# An antibody Fv against a bacterial CENP-V/GFA protein

The target was a bacterial protein containing a CENP-V/GFA domain. Its binding site spanned strands, loops and a short stretch of helix.

Target sequence: MSKLTGSCLCGARRYEINGEVQGVYICHCSLCRKASGSVGNSILIVPKEHFRWIQGADHGITYELRPTYTITRCKTCGTPLPAEEDAKAVYVTAGTLDVPLGFGICTHLFCASRADWDRDNIDTQFRSEL

Starting Fv: VH: QVQLQESGPGLVKPSETLSLTCTVSGFDVSKYNWHWVRQAPGKGLEWLGVISIRRQTYYNTPFTSRLTISVDTSKNQFSLKLSSVTAADTAVYYCARWGLLEEPHWGQGTLVTVSS VL: EIVLTQSPDFQSVTPKEKVTITCRASQSIDYYLHWYQQKPDQSPKLLIKHASTLESGIPSRFSGSGSGTDFTLTINSLEAEDAATYYCQQALTAIETFGQGTKLEIK

This is the structural model for those sequences.
Amino acid sequence: MSKLTGSCLCGARRYEINGEVQGVYICHCSLCRKASGSVGNSILIVPKEHFRWIQGADHGITYELRPTYTITRCKTCGTPLPAEEDAKAVYVTAGTLDVPLGFGICTHLFCASRADWDRDNIDTQFRSEL
Amino acid sequence: QVQLQESGPGLVKPSETLSLTCTVSGFDVSKYNWHWVRQAPGKGLEWLGVISIRRQTYYNTPFTSRLTISVDTSKNQFSLKLSSVTAADTAVYYCARWGLLEEPHWGQGTLVTVSS
Amino acid sequence: EIVLTQSPDFQSVTPKEKVTITCRASQSIDYYLHWYQQKPDQSPKLLIKHASTLESGIPSRFSGSGSGTDFTLTINSLEAEDAATYYCQQALTAIETFGQGTKLEIK
């Protein structure tokens, strides 16, 4: 596997992944929808030994909703970036990757919790430009 | 092997403060969320509170004015203080660790009796 | 405050029968419900997390279902060792409330 790199919008926080990843997990639970402001939270689950900060490991601001749920963002630009939610793994926000992953979505979590608008209508348009 | 061991007085007088300590083996106390749960004799489980990795505390509503949970990293322990106890606080007290993806670990429990 | 109400409080059951225990939350807790088993003089043991995910090492006769406010724990073929008290627990909020418990006894 090639080395993967990612960063926030302003570039203050940058990371590197060296090792295998299984693809993108999308969590559709109500907390992840609110935290992302989207259909869900798209993450890579990365063993800690495969993850390192290049720059700005301490340049985040963390909101703790509860002990097992936190939201960490770049304190300059607000980009949601990896936070340690587990003793063994880093949950990497997949949208912050700077290079192609080479894999698709491998798992959808909590599918019955999807927002009712998180689906295609019969007349949904697919456009190549705005 | 992970072990959680509750310790403290088994008998506490009414109006005094119940103090318990949970000694943690096999984990660094600073890296996990730590819970206290109690069970009055013949009754159900009652969640008391938690202290997070970031040292924020969350207490069950009836206990917000009486309960203090804290961590001592130098001794690898966390503790419970419950002030102004009454007979209603007689229970088996459990310390526990659980998290998002972690298997839960529970202590064996220690009986605390509140009696004059 | 989120209140969990279990039903029934007590049930006397015969081995090999199917047993169903329900848990109702006073408001939606999405999938953030866990099931615990507690035998006399023992610490609680996690059976099911997030409504339906079987914990490692738990026999497949146990299953969980539901979301939102209504949840069910099912034991498909009861064994004598399943005599215990069962608790649901919500984990949507930082205050992780337990239900009042359901005691199962074997005839």
């Amino acid at each position: 596997m090639s080395k993967l790199t990612g960063s926030c919008l302003c570039g203050a926080r940058r990371y590197e992944i060296n090792g295998e990843v299984q693809g993108v997990y999308i969590c559709h639970c109500s907390l992840c929808r609110k935290a992302s402001g989207s259909v869900g939270n798209s993450i890579l689950i990365v063993p800690k030994e495969h993850f390192r900060w290049i720059q700005g490991a301490d340049h985040g601001i963390t909101y703790e909703l509860r002990p097992t749920y936190t939201i960490t963002r770049c304190k300059t630009c607000g980009t949601p970036l990896p936070a340690e939610e587990d003793a063994k793994a880093v949950y990497v926000t997949a949208g912050t990757l700077d290079v192609p992953l080479g894999f698709g979505i491998c798992t959808h979590l909590f599918c019955a919790s999807r927002a009712d608008w998180d689906r295609d209508n019969i007349d949904t348009q697919f456009r190549s430009e705005l | 092997q992970v072990q959680l061991q509750e310790s403290g007085p088994g008998l506490v007088k009414p109006s005094e403060t119940l103090s318990l300590t949970c000694t943690v083996s096999g984990f660094d106390v600073s890296k996990y969320n730590w819970h206290w749960v109690r069970q009055a004799p013949g009754k159900g489980l009652e969640w008391l509170g938690v202290i997070s990795i970031r040292r924020q505390t969350y207490y069950n509503t009836p206990f917000t004015s009486r309960l203090t949970i804290s961590v001592d990293t130098s001794k690898n322990q966390f503790s419970l203080k419950l002030s102004s106890v009454t007979a209603a606080d007689t229970a088996v007290y459990y310390c526990a660790r659980w998290g998002l993806l972690e298997e839960p670990h529970w202590g064996q429990g220690t009986l605390v009796t509140v009696s004059s | 405050e989120i209140v969990l109400t279990q039903s029934p409080d007590f049930q006397s059951v015969t081995p090999k029968e199917k047993v169903t225990i329900t848990c109702r939350a006073s408001q939606s807790i999405d999938y953030y419900l866990h099931w615990y088993q507690q035998k006399p003089d023992q610490s609680p043991k996690l059976l099911i997390k997030h409504a339906s995910t079987l914990e490692s090492g738990i026999p497949s006769r146990f299953s969980g279902s539901g979301s939102g406010t209504d949840f069910t724990l099912t034991i498909n073929s009861l064994e004598a060792e399943d005599a215990a008290t069962y608790y649901c627990q919500q984990a949507l909020t930082a205050i992780e409330t337990f239900g009042q418990g359901t005691k199962l006894e074997i005839k």

The site included E64, R66, P67 and T68, together with C29 to L31 and the loop from F110 to S113. Binder residues are marked VH or VL, unmarked residues belong to the target, and numbering is sequential along each chain. All structures and binding effects were computed, and only experiments could confirm them.

Each variant was built on the current lead, initially the starting Fv.

## Around E64, P67 and S30

The first substitution, VH Y58->H, replaced a CDR-H2 tyrosine that hydrogen-bonded to E64 and lay against E64 and P67. Its predicted affinity trailed that of the current lead. No reliable pose emerged, but histidine may have been too short to do both jobs.

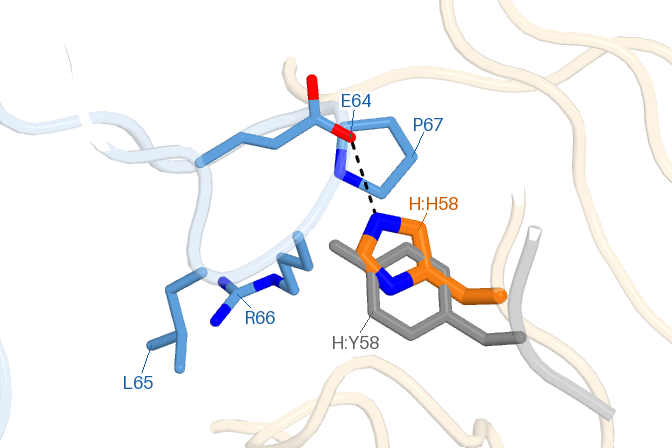
VH Y58->H near E64 and P67, with the old side chain gray, the new one orange and target residues blue. Throughout, dashed lines are the polar contacts of just the one model drawn; the discussion ignores those that don't recur across predictions.

VH S52->F changed a serine that also bonded to E64 and touched P67. Compared with the current lead, it produced far looser modelled binding. Its placement was uncertain, though a bulky ring without a hydroxyl probably crowded this spot.

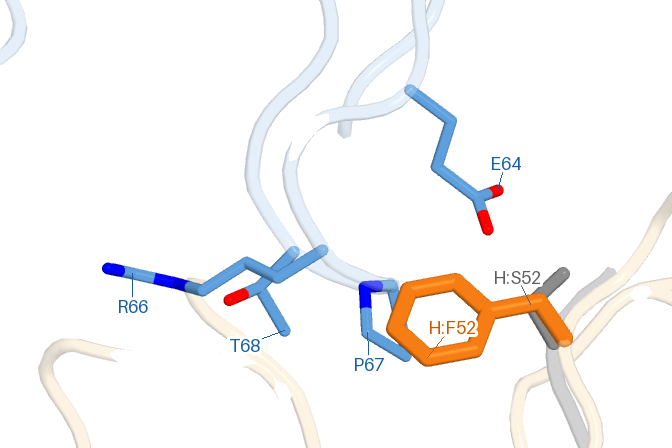
VH S52->F near E64 and P67, overlaid on the earlier pose.

In CDR-L1, VL D30->T replaced an aspartate that hydrogen-bonded to S30, its backbone and S113. Predicted affinity was compromised. The new contacts were unresolved, but threonine's single hydroxyl presumably could not stand in for a carboxylate.

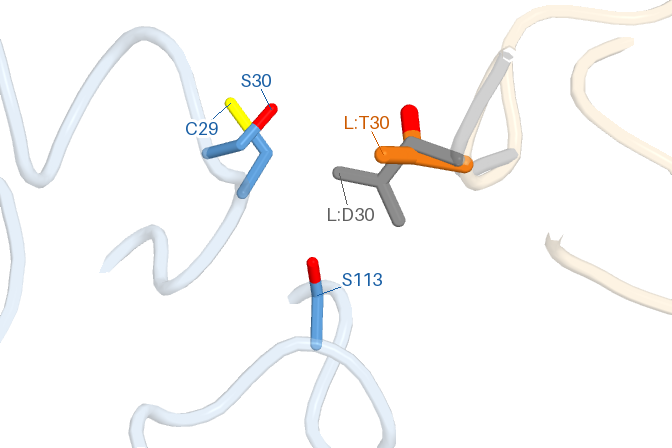
VL D30->T near S30 and S113, overlaid on the earlier pose.

VH N33->E/VL Y32->V altered an asparagine resting on P67 and a tyrosine touching L31 and R66. The pair's computed affinity fell far below the current lead's. Without a dependable pose, either the added charge or the lost ring could have been responsible.

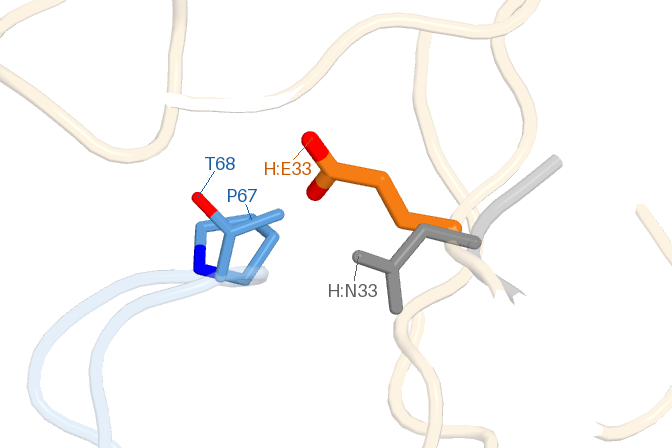
VH N33->E beside P67 and T68.

VH S52->K/VH Q56->Y changed two neighbors of E64, the serine bonded to it and the glutamine lying against it. The result was far looser predicted binding, with no settled pose. Lysine might have complemented E64, yet like phenylalanine it may have been too large, although the tyrosine's share was unknown.

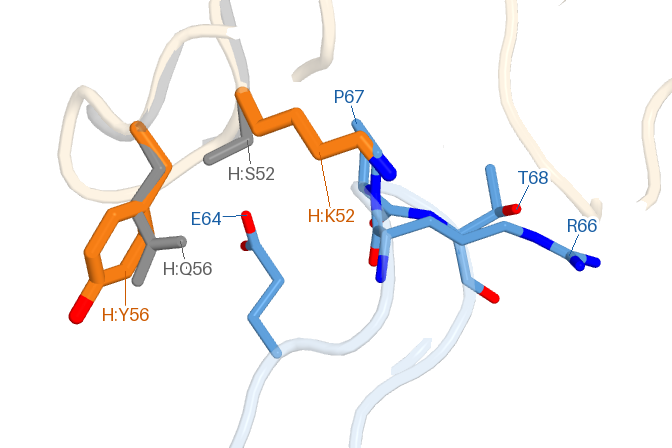
VH S52->K/VH Q56->Y near E64 and P67, overlaid on the earlier pose.

In CDR-H3, VH L100->F replaced a leucine in contact with T68. Modelled affinity was roughly conserved, and the current lead stayed. Phenylalanine still touched T68, suggesting that either hydrophobic group served, while new contacts from VH E102 to D86 and A87 brought no evident gain.

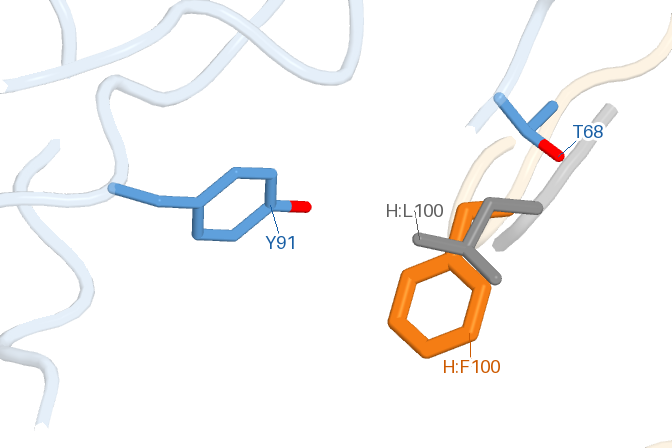
VH L100->F beside T68 and Y91.

VL D30->Y returned to the aspartate bridging S30 and S113. Its expected affinity trailed that of the current lead. The complex could not be placed reliably, but a large phenol seemed ill suited to a compact hydrogen-bond network.

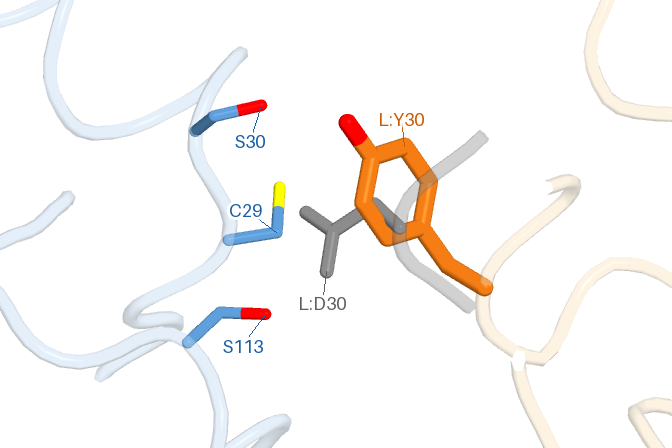
VL D30->Y beside C29, S30 and S113.

VL D30->N offered the same serines an amide of nearly the same shape. This too produced looser predicted binding, and an uncertain pose. Together with threonine and tyrosine, it suggested a need for the charge or the paired acceptor oxygens.

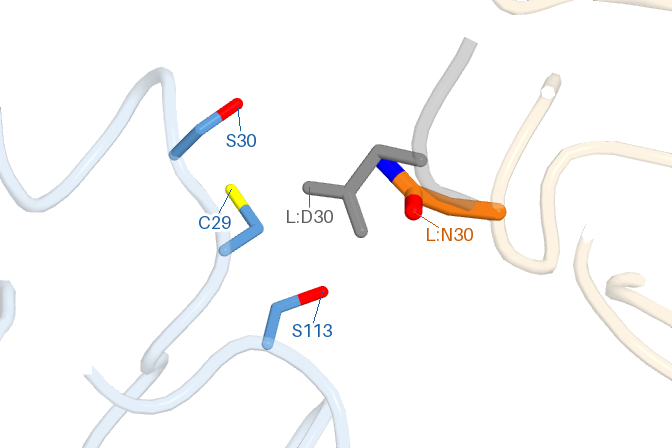
VL D30->N beside C29, S30 and S113.

VH N33->W put an indole where asparagine had met P67. Computed affinity was severely compromised. No trustworthy geometry emerged, but tryptophan probably needed more room than the position offered.

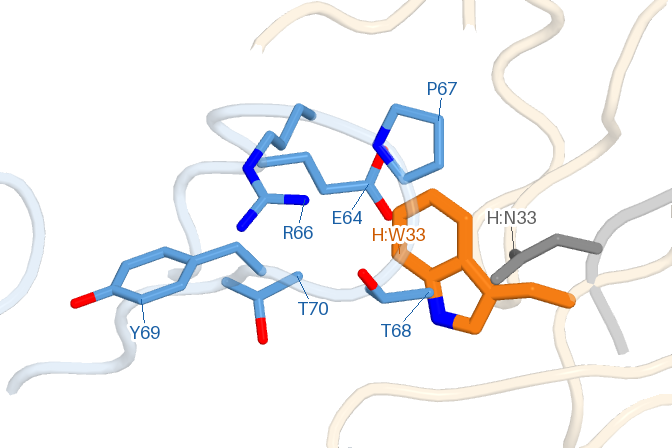
VH N33->W near E64 and the stretch from R66 to T70.

## CDR-L3 and CDR-H2

VL A91->D replaced a CDR-L3 alanine whose backbone hydrogen-bonded to R66. Its predicted affinity exceeded that of the current lead, and the substitution was carried forward. The backbone bond persisted, and VH L101 gained contact with D86. Attraction to the positive R66 was plausible, but no salt bridge appeared, so the contacts did not clearly explain the gain.

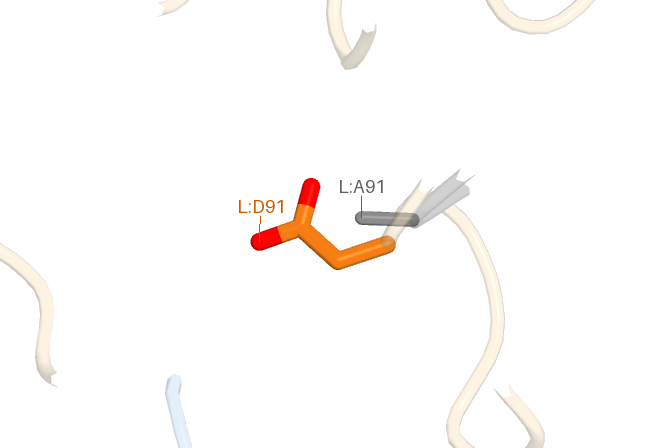
VL A91->D, with no target residue close enough to be drawn.

VH Y58->I/VL D30->T changed the tyrosine on E64 and P67 and the aspartate between S30 and S113. Against the current lead, it produced far looser modelled binding. The pose was unresolved, but losing hydrogen bonds in both patches would fit the earlier single substitutions.

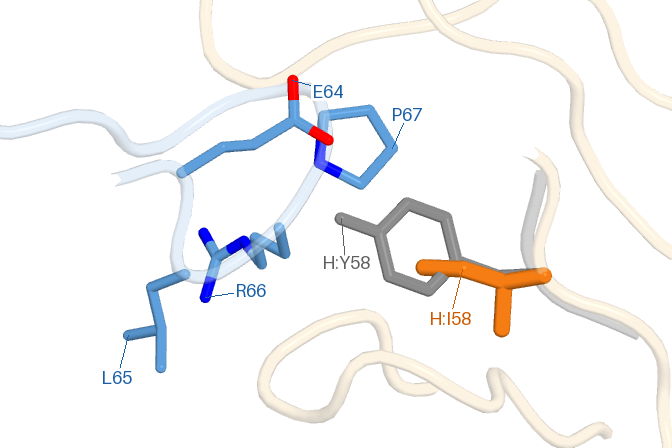
VH Y58->I near E64 and P67, overlaid on the earlier pose.

VH Q56->N/VL L92->F replaced the glutamine against E64 and a leucine that touched L31 and bonded to R66 through its backbone. Predicted affinity improved, making this the current lead. Asparagine added a hydrogen bond to E64, while phenylalanine kept the L31 contact, here without the backbone bond. Either the new bond or the broader hydrophobic surface may have helped.

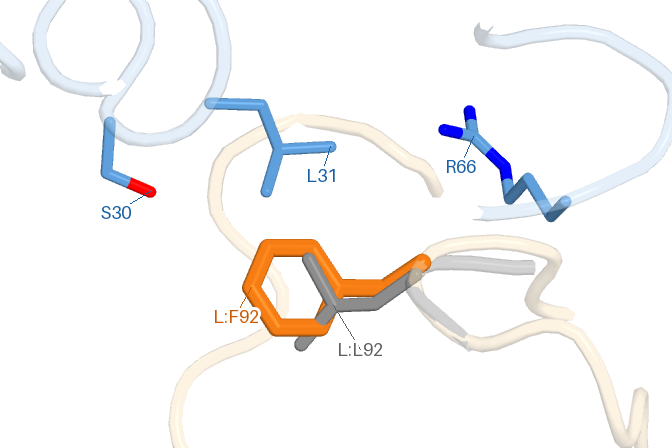
VL L92->F beside S30, L31 and R66.

## CDR-L1, CDR-H1 and their neighbors

VL D30->R/VL Y31->D altered the aspartate holding the serines and a tyrosine that touched F110 and A112 and bonded to the A112 backbone. The pair's computed affinity lagged far behind the current lead's, and its placement was unreliable. Charge reversal at VL position 30 was a likely cause, leaving the neighboring aspartate's effect unknown.

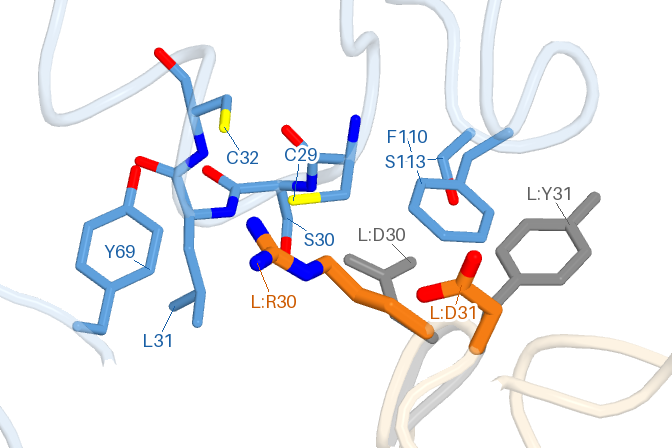
VL D30->R/VL Y31->D near S30, F110 and S113, overlaid on the earlier pose.

VH Y32->L changed a CDR-H1 tyrosine lying against A87. It produced about equivalent predicted binding and was not kept. Leucine still met A87, now joined by VH F27, and VH L101 reached I45. The tyrosine ring appeared dispensable.

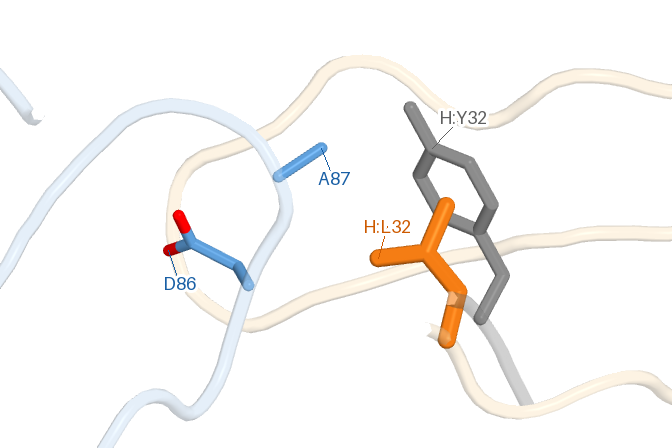
VH Y32->L beside D86 and A87.

VL Y31->E replaced the tyrosine on F110 and A112. Modelled affinity was greatly improved, and this variant became the current lead. Glutamate kept those contacts and the bond to the A112 backbone, and added hydrogen bonds to the backbone and side chain of S113. Nearby, VL D30 settled against S113 and VL Y32 against F110. The carboxylate probably suited the loop's hydrogen-bond donors, while its carbon stem preserved the packing.

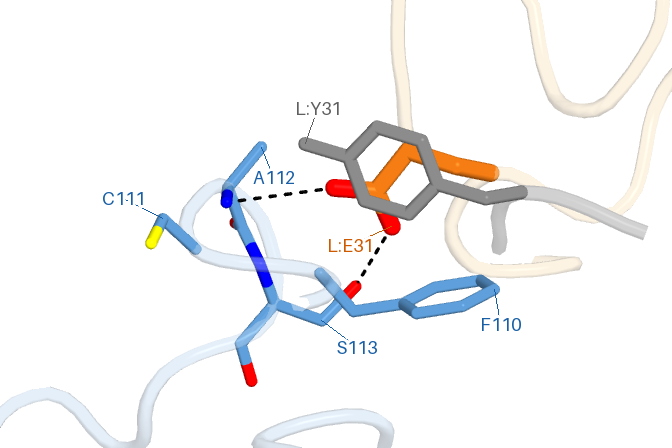
VL Y31->E beside the loop from F110 to S113.

VL Y32->H/VL F92->G changed a tyrosine touching C29, L31, R66 and F110, and the phenylalanine on L31, whose backbone again bonded to R66. Predicted affinity fell far short of the current lead's. Histidine touched only F110, and glycine kept only the backbone bond. Lost packing around L31 was a likely reason, though neither substitution was tested alone.

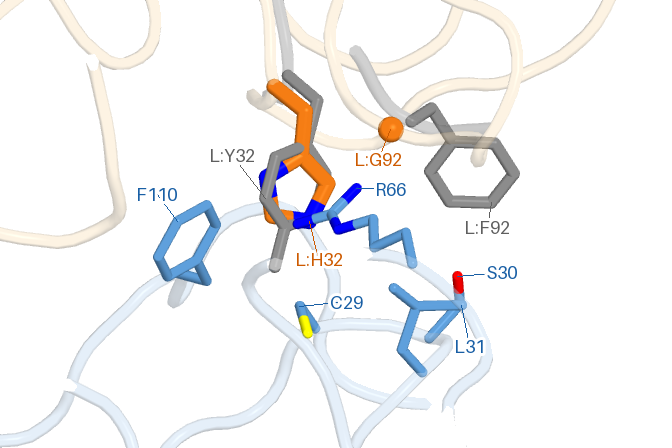
VL Y32->H/VL F92->G near C29, L31, R66 and F110.

VH N33->S/VH L101->G shortened residues that touched P67 and Y91, respectively. The pair produced roughly equivalent computed binding, and the current lead stayed. Serine only grazed P67 and glycine made no lasting contact, suggesting that neither original contact contributed much.

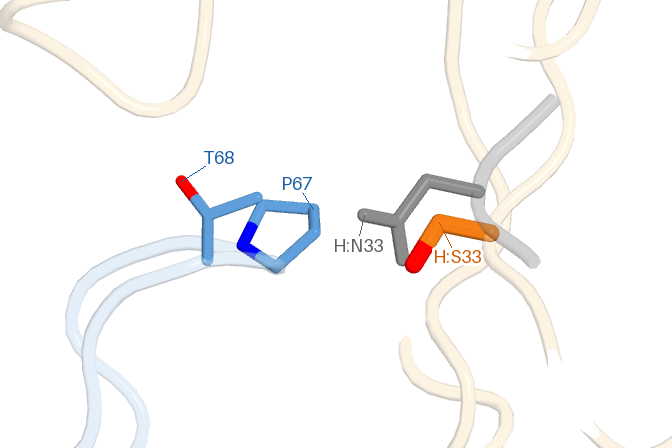
VH N33->S beside P67 and T68.

## The interface as a whole

The best design carried VH Q56->N/VL Y31->E/VL A91->D/VL L92->F. It was predicted to bind far better than the starting Fv, with a confidently modelled interface.

Final Fv: VH: QVQLQESGPGLVKPSETLSLTCTVSGFDVSKYNWHWVRQAPGKGLEWLGVISIRRNTYYNTPFTSRLTISVDTSKNQFSLKLSSVTAADTAVYYCARWGLLEEPHWGQGTLVTVSS VL: EIVLTQSPDFQSVTPKEKVTITCRASQSIDEYLHWYQQKPDQSPKLLIKHASTLESGIPSRFSGSGSGTDFTLTINSLEAEDAATYYCQQDFTAIETFGQGTKLEIK

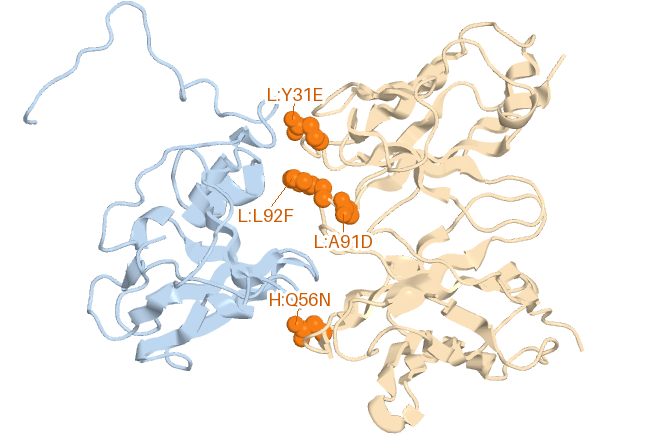
The final complex, with the target pale blue, the binder pale orange and side chains that differ from the start as orange spheres.

The predictions favored carboxylates facing the target's serines: aspartate at VL 30 for S30 and S113, and glutamate at VL 31 for A112 and S113. They also favored aspartate at VL 91 and, on evidence from paired substitutions only, aromatic packing from VL Y32 and VL F92 around L31. At E64, the preferred design offered hydrogen bonds from VH S52, VH N56 and VH Y58, plus a salt bridge from VH R54, which was never varied.

VH 32, VH 100 and VH 101 tolerated the changes tried. The predictions argued against bulky residues at VH 33 or VH 52 beside P67, against trimming VH Y58 or the aromatic pair around L31, and against giving up the aspartate at VL 30, even for asparagine.